# Nanobody designs against exodeoxyribonuclease III

The target was exodeoxyribonuclease III from Bacteroidota.

Target sequence: MKLISWNVNGIRAIAQKNFFEDFKNLNPDILCLQETKAQDGQVAETLTHVEGYYLYSNSAGRKGYSGTAILSKTEPLSVINNIGLADHDTEGRVICAEYEQFYLINVYVPIRGTT

Starting nanobody, numbered sequentially along the chain: QVQLQESGGGLVQAGSSLRLACAATGSFSNIYFTGWYRQAPGKQRGMVAIILDSGRTKYADSVKGRFTISRDNAKNTVYLQMNSLKPEDTATYYCHAAAYKRRGTAIAYRFYWGQGTQVTVSS

Computed backbone of the complex, before any changes:
């Protein structure tokens, strides 16, 4: 099983560059995306060409900010877009996917200030 | 499961019109958008026109003013009216739907494609 985590820093922007070529070469079983910076519908429109994957997206309430997504060859048993905290619910930072033998948690952890 | 069936393709002269239809069948839930994509030999599959669940439409620049997408919800059918056809419009036209469904607390997207219908525009 190939599991990849990728902070794309804007899914629509990277889709104009090498995203699809790199995705094809990587051929992941599961791809975790962070910083999609797009609403769920825009993520779906951008990734509509990715065949053979299920797409799950959790966008922030604020446009052009944060956002997480999972592309999975196997349909998860369940998916939860947050951990029950209000701040995380509005920030689009978490997707938890339940599979037959494990749980997968995709988390965007923002960098606090410039350190 | 959603099944998409295209119809209305064919060979026509430049300047002619065609109307494509895409009938959706099977069990399905909410459709976020439906539309038409096309692929010419040696090219990537690209968006031609989509209609969102809100009724808003989007078009590729190359077809604006010539093509019109419409939806008949009673028949679960989406149409593409293609006017003033050019040789550059020659391609396989694919019906496409992006469905969504609640899975736990998340929204899952599923993508469906038709088998394609050939449109050939001779000069």
């Amino acid at each position: 099983m190939k599991l990849i985590s990728w902070n794309v820093n804007g899914i629509r922007a990277i889709a104009q560059k090498n995203f699809f070529e790199d995705f094809k070469n990587l051929n992941p079983d599961i791809l975790c995306l962070q910083e999609t910076k797009a609403q769920d519908g825009q993520v779906a429109e951008t990734l509509t060409h990715v065949e053979g994957y299920y797409l799950y997206s959790n966008s922030a309430g604020r446009k052009g900010y944060s956002g997480t997504a999972i592309l999975s060859k196997t349909e998860p048993l369940s998916v939860i877009n947050n951990i029950g905290l209000a701040d995380h619910d509005t920030e689009g930072r978490v997707i938890c996917a339940e599979y037959e033998q494990f749980y997968l948690i995709n988390v965007y952890v923002p960098i606090r200030g410039t350190t | 499961q959603v099944q998409l069936q295209e119809s209305g393709g064919g060979l026509v002269q430049a300047g002619s019109s065609l109307r494509l239809a895409c009938a959706a069948t099977g069990s399905f839930s909410n459709i976020y958008f439906t539309g038409w994509y096309r692929q010419a030999p040696g090219k990537q599959r690209g968006m031609v026109a989509i209609i969102l669940d809100s009724g808003r439409t989007k078009y590729a620049d190359s077809v604006k003013g010539r093509f019109t997408i419409s939806r008949d919800n009673a028949k679960n059918t989406v149409y593409l009216q293609m006017n003033s056809l050019k040789p550059e419009d020659t391609a396989t036209y694919y019906c496409h739907a992006a469905a969504y469904k609640r899975r736990g607390t998340a929204i899952a997207y599923r993508f469906y494609w038709g088998q394609g219908t050939q449109v050939t525009v001779s000069s």

All structures and binding effects described here were inferred by computation, not observed in experiments.

## 1. Alanine 108 to isoleucine

Changing alanine 108 to isoleucine in the nanobody's CDR3 sent computed binding down. Ala108 had rested against Tyr56 on a target strand, whereas the variant could not be placed on the target with confidence. A branched side chain may have fitted poorly there. The starting design remained the running best.

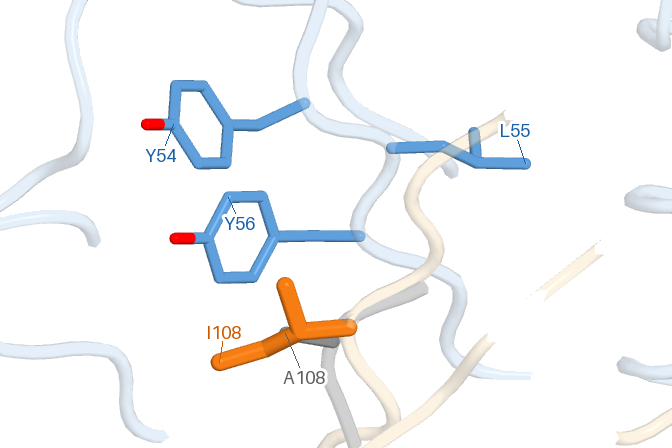
Alanine 108 to isoleucine near target Tyr54, Leu55 and Tyr56, with the old side chain gray, the new one orange and target residues blue. Throughout, dashed lines are the polar contacts of just the one model drawn; the description keeps to bonds found in a majority of the models.

## 2. Arginine 103 to tyrosine

With arginine 103 changed to tyrosine in CDR3, computed binding went up. The arginine had only grazed target Glu75 and Val79. The tyrosine settled against Val79, a nonpolar partner suited to an aromatic ring, and the binder's Arg110 gained a hydrogen bond to target Tyr56. Either contact could have helped. This design became the running best.

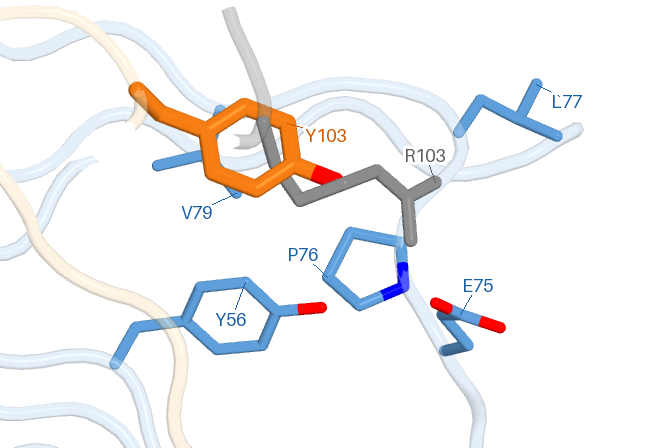
Arginine 103 to tyrosine, with target Tyr56, Glu75 and Val79.

## 3. Edits at positions 32, 58 and 105

This design combined tyrosine 32 to phenylalanine (CDR1), lysine 58 to leucine (CDR2) and threonine 105 to glutamate (CDR3). Computed binding went down sharply, and no reliable pose emerged. In the running best, Tyr32 lay against target Gly41, Lys58 formed a salt bridge with target Glu45, and Thr105 hydrogen-bonded to target Asn58 and Asn81. Leucine cannot form that bridge, and glutamate put a longer, charged group in place of a small polar one, but no single edit could be blamed.

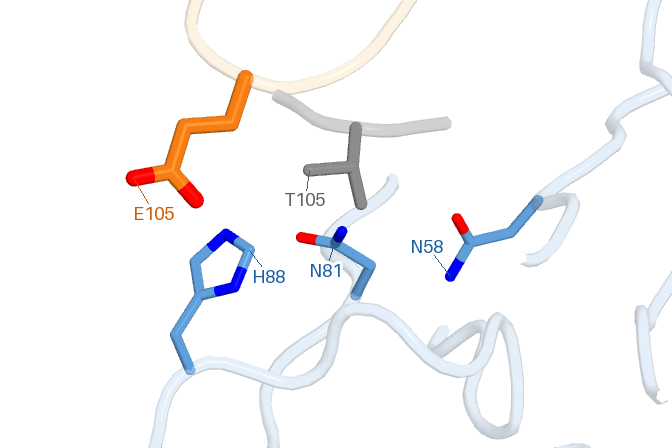
Threonine 105 to glutamate, laid onto the earlier design's pose, with target Asn58, Asn81 and His88.

## 4. Edits at positions 108, 109 and 110

Alanine 108 to proline, tyrosine 109 to methionine and arginine 110 to proline together drove computed binding far down, leaving the complex uncertain. Tyr109 had contacted target Asp40, Gly41, Ala44 and Leu55, pairing backbone to backbone with Leu55. Arg110 had lain against target Tyr54, hydrogen-bonded to Tyr56 and formed a salt bridge with Glu75. Prolines on both sides of position 109 may have distorted the backbone pairing, although the lost ring and charge could also explain the drop.

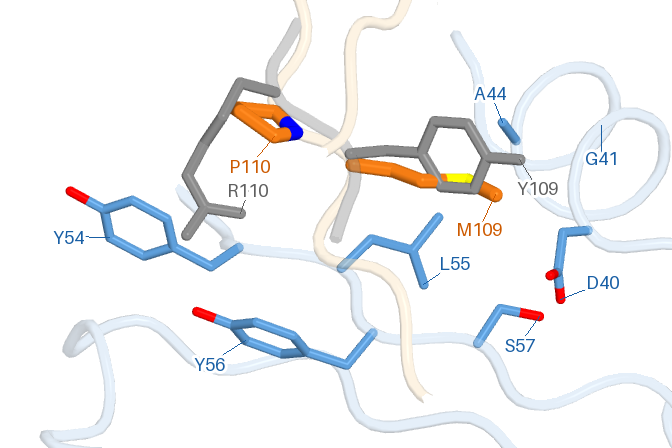
Tyrosine 109 to methionine and arginine 110 to proline, with target Asp40, Ala44, Tyr54, Leu55 and Tyr56.

## 5. Edits at positions 32, 103 and 110

The edits were tyrosine 32 to phenylalanine, tyrosine 103 to phenylalanine and arginine 110 to lysine. Computed binding went down steeply, with no trustworthy placement on the target. Both rings and the positive charge survived, but two hydroxyls were gone, and lysine may not have reached target Tyr56 and Glu75 together as arginine's broad guanidinium group could. The individual effects remained unresolved.

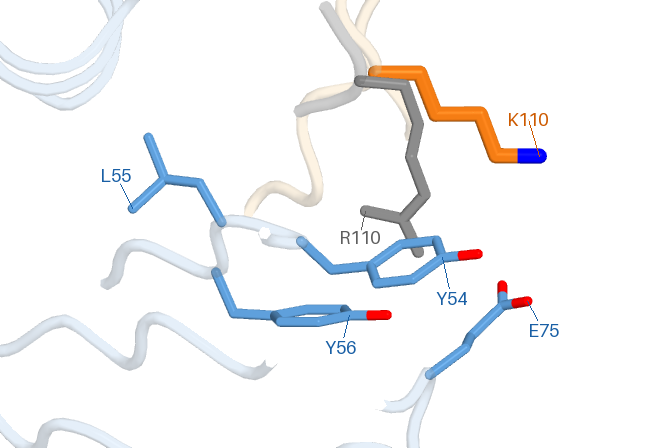
Arginine 110 to lysine, with target Tyr54, Tyr56 and Glu75.

## 6. Threonine 105 to valine

Computed binding went down on changing threonine 105 to valine. Valine has nearly the same shape but no hydroxyl, so the hydrogen bonds to target Asn58 and Asn81 gave way to simple contact with Asn58. The binder's Arg110 also lost its bond to target Tyr56. The two asparagines appeared to favor a polar partner.

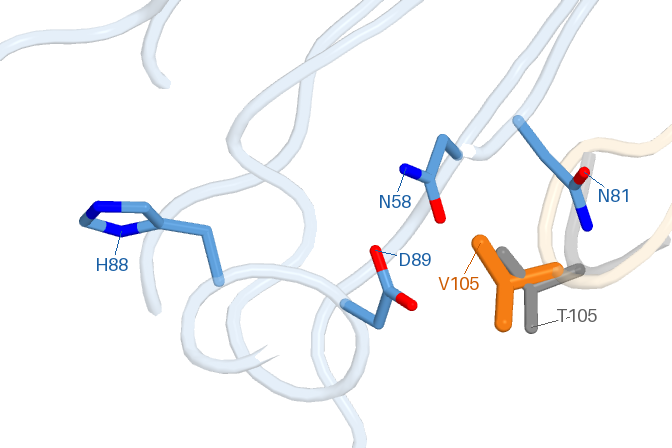
Threonine 105 to valine, with target Asn58, Asn81 and Asp89.

## 7. Alanine 108 to phenylalanine

Alanine 108 to phenylalanine brought computed binding down. The ring reached target Tyr54 as well as Tyr56, and the binder's Ile50 picked up target Glu45, but Arg110 no longer hydrogen-bonded to Tyr56. Phe108 may have crowded Arg110, which used the same two target tyrosines. Together with the isoleucine result, this suggested that position 108 was best kept small.

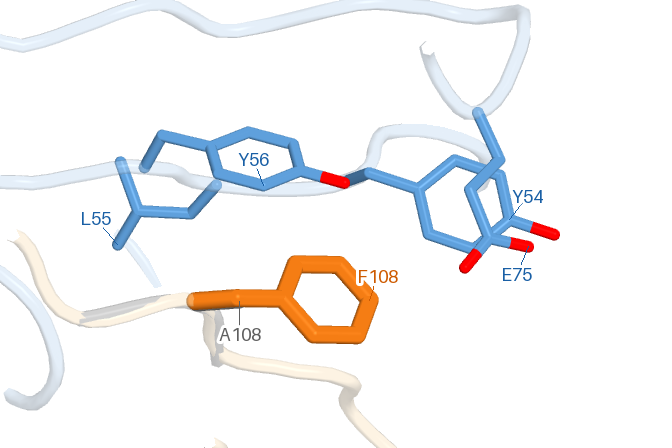
Alanine 108 to phenylalanine, with target Tyr54, Tyr56 and Glu75.

## 8. Threonine 105 to serine

After the edit of threonine 105 to serine, computed binding stayed about level. Serine kept the hydrogen bonds to target Asn58 and Asn81. Set beside the valine result, this pointed to the hydroxyl as the useful part of threonine and the methyl as dispensable. The running best retained Thr105.

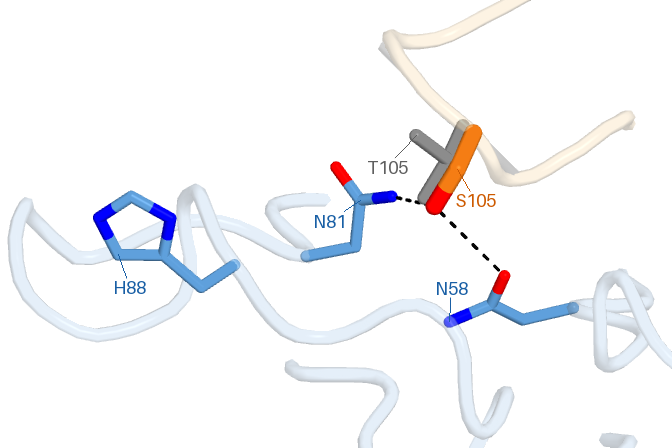
Threonine 105 to serine, with target Asn58 and Asn81.

## 9. Phenylalanine 33 to tyrosine

In CDR1, phenylalanine 33 to tyrosine took computed binding down. Phe33 had leaned on Glu45 in a target helix, while Tyr33 hydrogen-bonded to target Thr48 instead. The neighboring Tyr32 gained a hydrogen bond to Glu45, and Arg110 lost its bond to target Tyr56. The new polar contacts apparently did not repay what was given up.

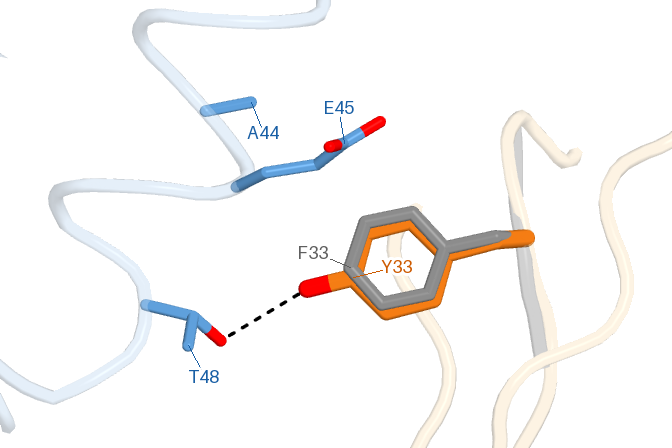
Phenylalanine 33 to tyrosine, with target Ala44, Glu45 and Thr48.

## 10. Phenylalanine 111 to valine

Computed binding went a long way down with phenylalanine 111 to valine in CDR3. Phe111 had sat among target Ala44, Leu47, Thr48 and Leu55, a largely nonpolar patch where helix meets strand. The variant had no dependable pose, perhaps because valine could not cover that patch as the ring had.

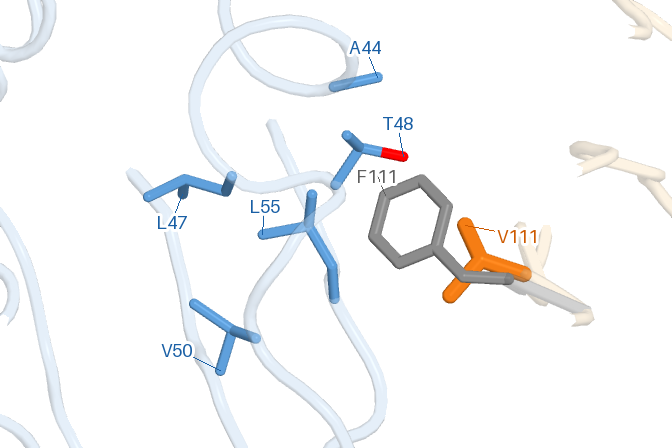
Phenylalanine 111 to valine, laid onto the earlier design's pose, with target Ala44, Leu47, Thr48 and Leu55.

## 11. Phenylalanine 111 to isoleucine

Phenylalanine 111 to isoleucine sent computed binding far down, and the binder's position was again uncertain. One more carbon than valine did not rescue the fit. Nonpolar character alone seemed insufficient, so the ring's reach and flat shape probably mattered.

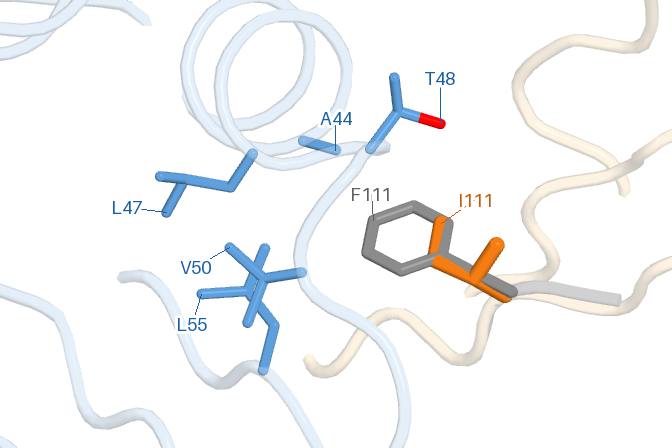
Phenylalanine 111 to isoleucine, with target Ala44, Leu47, Thr48 and Leu55.

## 12. Phenylalanine 111 to serine

For phenylalanine 111 to serine, computed binding went down, though less than with valine or isoleucine. Serine traded the ring's packing for a hydrogen bond to the backbone of target Thr48. The binder's Tyr32 and Phe33 gained contact with target Ala44, and its Lys58 with Glu45, while Arg110 lost its bond to Tyr56. The new contacts may have cushioned the loss, but none of the three replacements matched phenylalanine.

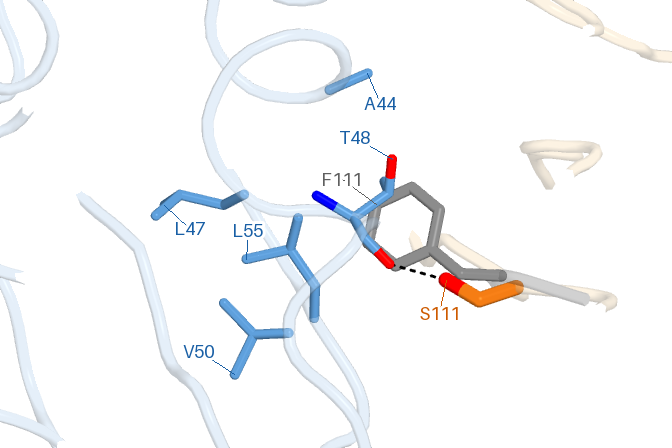
Phenylalanine 111 to serine, with target Ala44, Leu47, Thr48 and Leu55.

## 13. Threonine 105 to isoleucine

When threonine 105 was changed to isoleucine, computed binding went down. Isoleucine touched target Asn58, Asn81 and Asp89 but could not hydrogen-bond to them through its side chain. The binder's framework Arg45 gained a backbone hydrogen bond with target His49, and Arg110 lost its bond to Tyr56. As with valine, nonpolar contact seemed a poor substitute for a hydroxyl at this polar site.

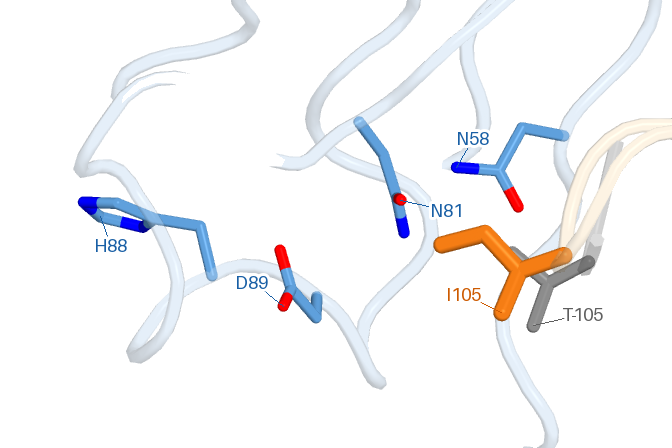
Threonine 105 to isoleucine, with target Asn58, Asn81 and Asp89.

## 14. Tyrosine 109 to phenylalanine

Changing tyrosine 109 to phenylalanine sent computed binding up by a large margin. The ring still lay against target Asp40, Ala44 and Leu55, and the backbone pairing with Leu55 held. The tyrosine's hydrogen bonds to the backbone of Asp40 and Gly41 disappeared, while the binder's Phe33 gained contact with Ala44 and its Ile50 with Glu45. The hydroxyl may have been costly to bury, or may have held the binder away from the helix. This design became the running best.

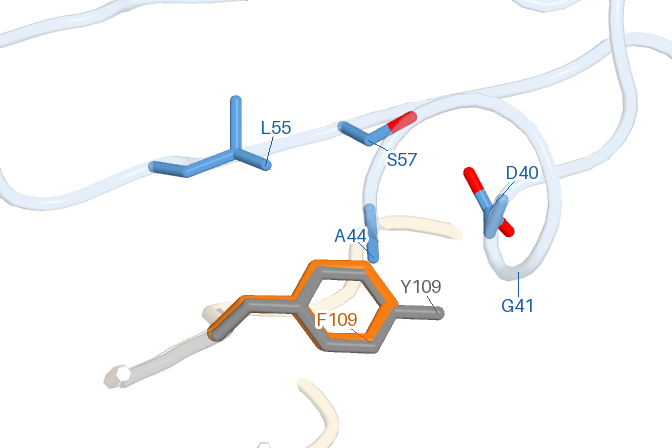
Tyrosine 109 to phenylalanine, with target Asp40, Gly41, Ala44 and Leu55.

## 15. Edits at positions 57, 106 and 107

With threonine 57 to leucine in CDR2, plus alanine 106 to isoleucine and isoleucine 107 to valine in CDR3, computed binding went up. Ala106 had touched only target Asn58, whereas Ile106 reached Tyr56, Asn58, Val79, Ile80, Asn81 and Ile95. Val107 preserved the contact with target Asp40 and the backbone pairing with Ser57. The binder's position 57 made no lasting contact before or after, and its Ile50 lost its packing against target Glu45.

Filling the partly nonpolar hollow at position 106 was a plausible cause, but that edit was not tested alone. All three edits passed into the new running best.

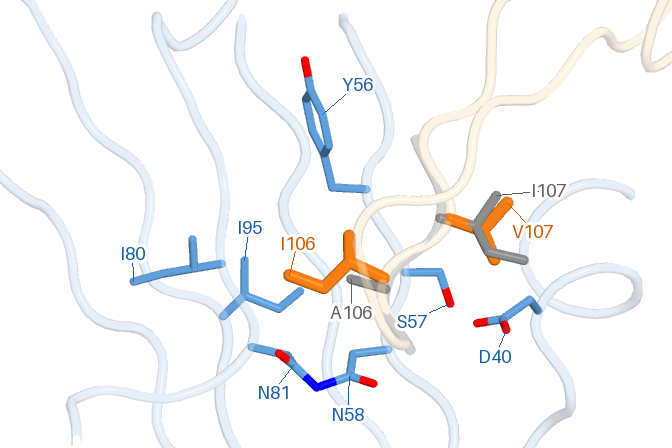
Alanine 106 to isoleucine and isoleucine 107 to valine, with target Asp40, Tyr56, Ser57, Asn58, Ile80 and Ile95.

## 16. Tyrosine 103 to arginine

Reverting tyrosine 103 to arginine left computed binding roughly unchanged. This time arginine lay against target Val79 as tyrosine had, and the binder's Thr105 added packing against target Asn81. The earlier advantage of tyrosine therefore seemed to depend on the rest of the binder, with either long side chain now able to reach Val79. The running best kept Tyr103.

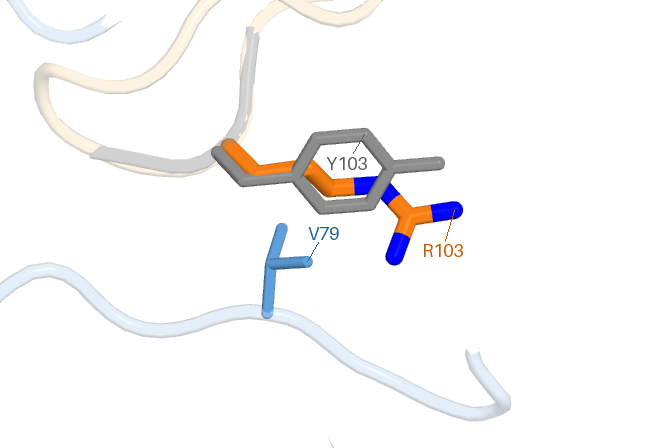
Tyrosine 103 to arginine, with target Val79.

## 17. Edits at positions 50, 103 and 106

Isoleucine 50 to arginine in CDR2, tyrosine 103 to valine and isoleucine 106 to leucine together brought computed binding down. Arg50 formed a salt bridge with target Glu45, which Ile50 had only brushed. However, the short Val103 scarcely reached target Val79, Leu106 missed target Asn58 and Ile80, and the binder's Phe33 lost contact with target Ala44. The lost packing may have outweighed the new salt bridge, though the edits could not be judged separately.

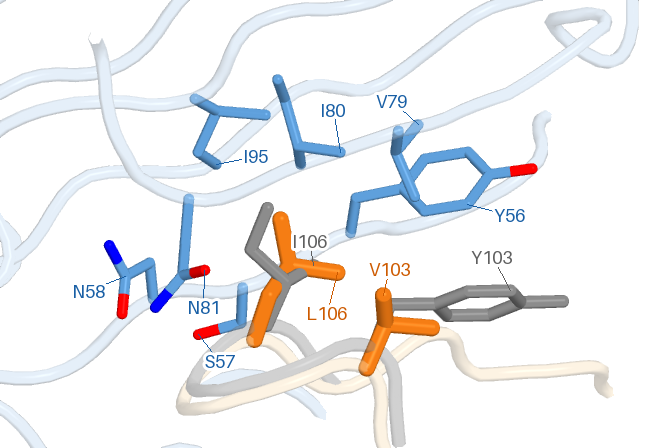
Isoleucine 106 to leucine and tyrosine 103 to valine, with target Tyr56, Asn58, Val79, Ile80 and Ile95.

## The best design and what the target favors

Design 15 was the best overall, with a confidently modelled interface and computed binding far above the start. It carried threonine 57 to leucine, arginine 103 to tyrosine, alanine 106 to isoleucine, isoleucine 107 to valine and tyrosine 109 to phenylalanine.

Final sequence: QVQLQESGGGLVQAGSSLRLACAATGSFSNIYFTGWYRQAPGKQRGMVAIILDSGRLKYADSVKGRFTISRDNAKNTVYLQMNSLKPEDTATYYCHAAAYKRYGTIVAFRFYWGQGTQVTVSS

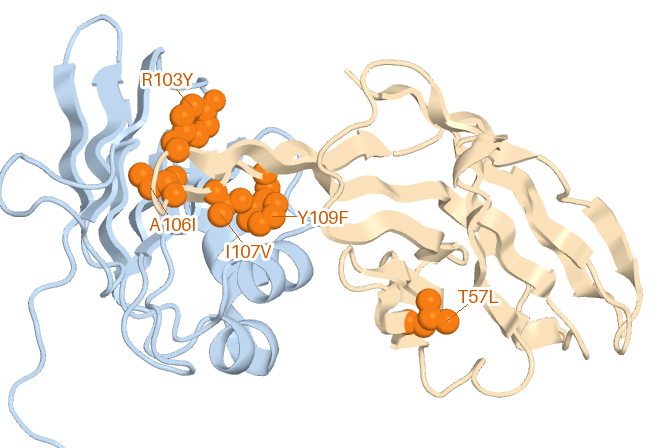
The whole final complex, with the target pale blue, the binder pale orange and side chains that differ from the start as orange spheres.

The predictions favored a CDR3 that paired its backbone with the target strand, through binder positions 107 and 109 to Ser57 and Leu55. Phenylalanine was preferred at both 109 and 111, covering the patch around target Ala44 and Leu55. Position 108 favored alanine against target Tyr56, and position 105 a small hydroxyl side chain for target Asn58 and Asn81. The best design also had isoleucine at 106 reaching toward target Ile80 and Ile95, although its contribution was not isolated, and a side chain at 103 long enough to meet Val79.

Around this core, phenylalanine was preferred to tyrosine at binder position 33. Lys58 and Arg110 formed salt bridges with target Glu45 and Glu75, and were replaced only in combinations that fared poorly. Binder Tyr32, Tyr37, Arg45 and His96 contacted the target between Gly41 and His49, but were never varied alone.

The predictions argued against bulk at 108, nonpolar side chains at 105, smaller replacements for the ring at 111, and hydroxyls on the rings at 33 and 109, even where those hydroxyls made hydrogen bonds.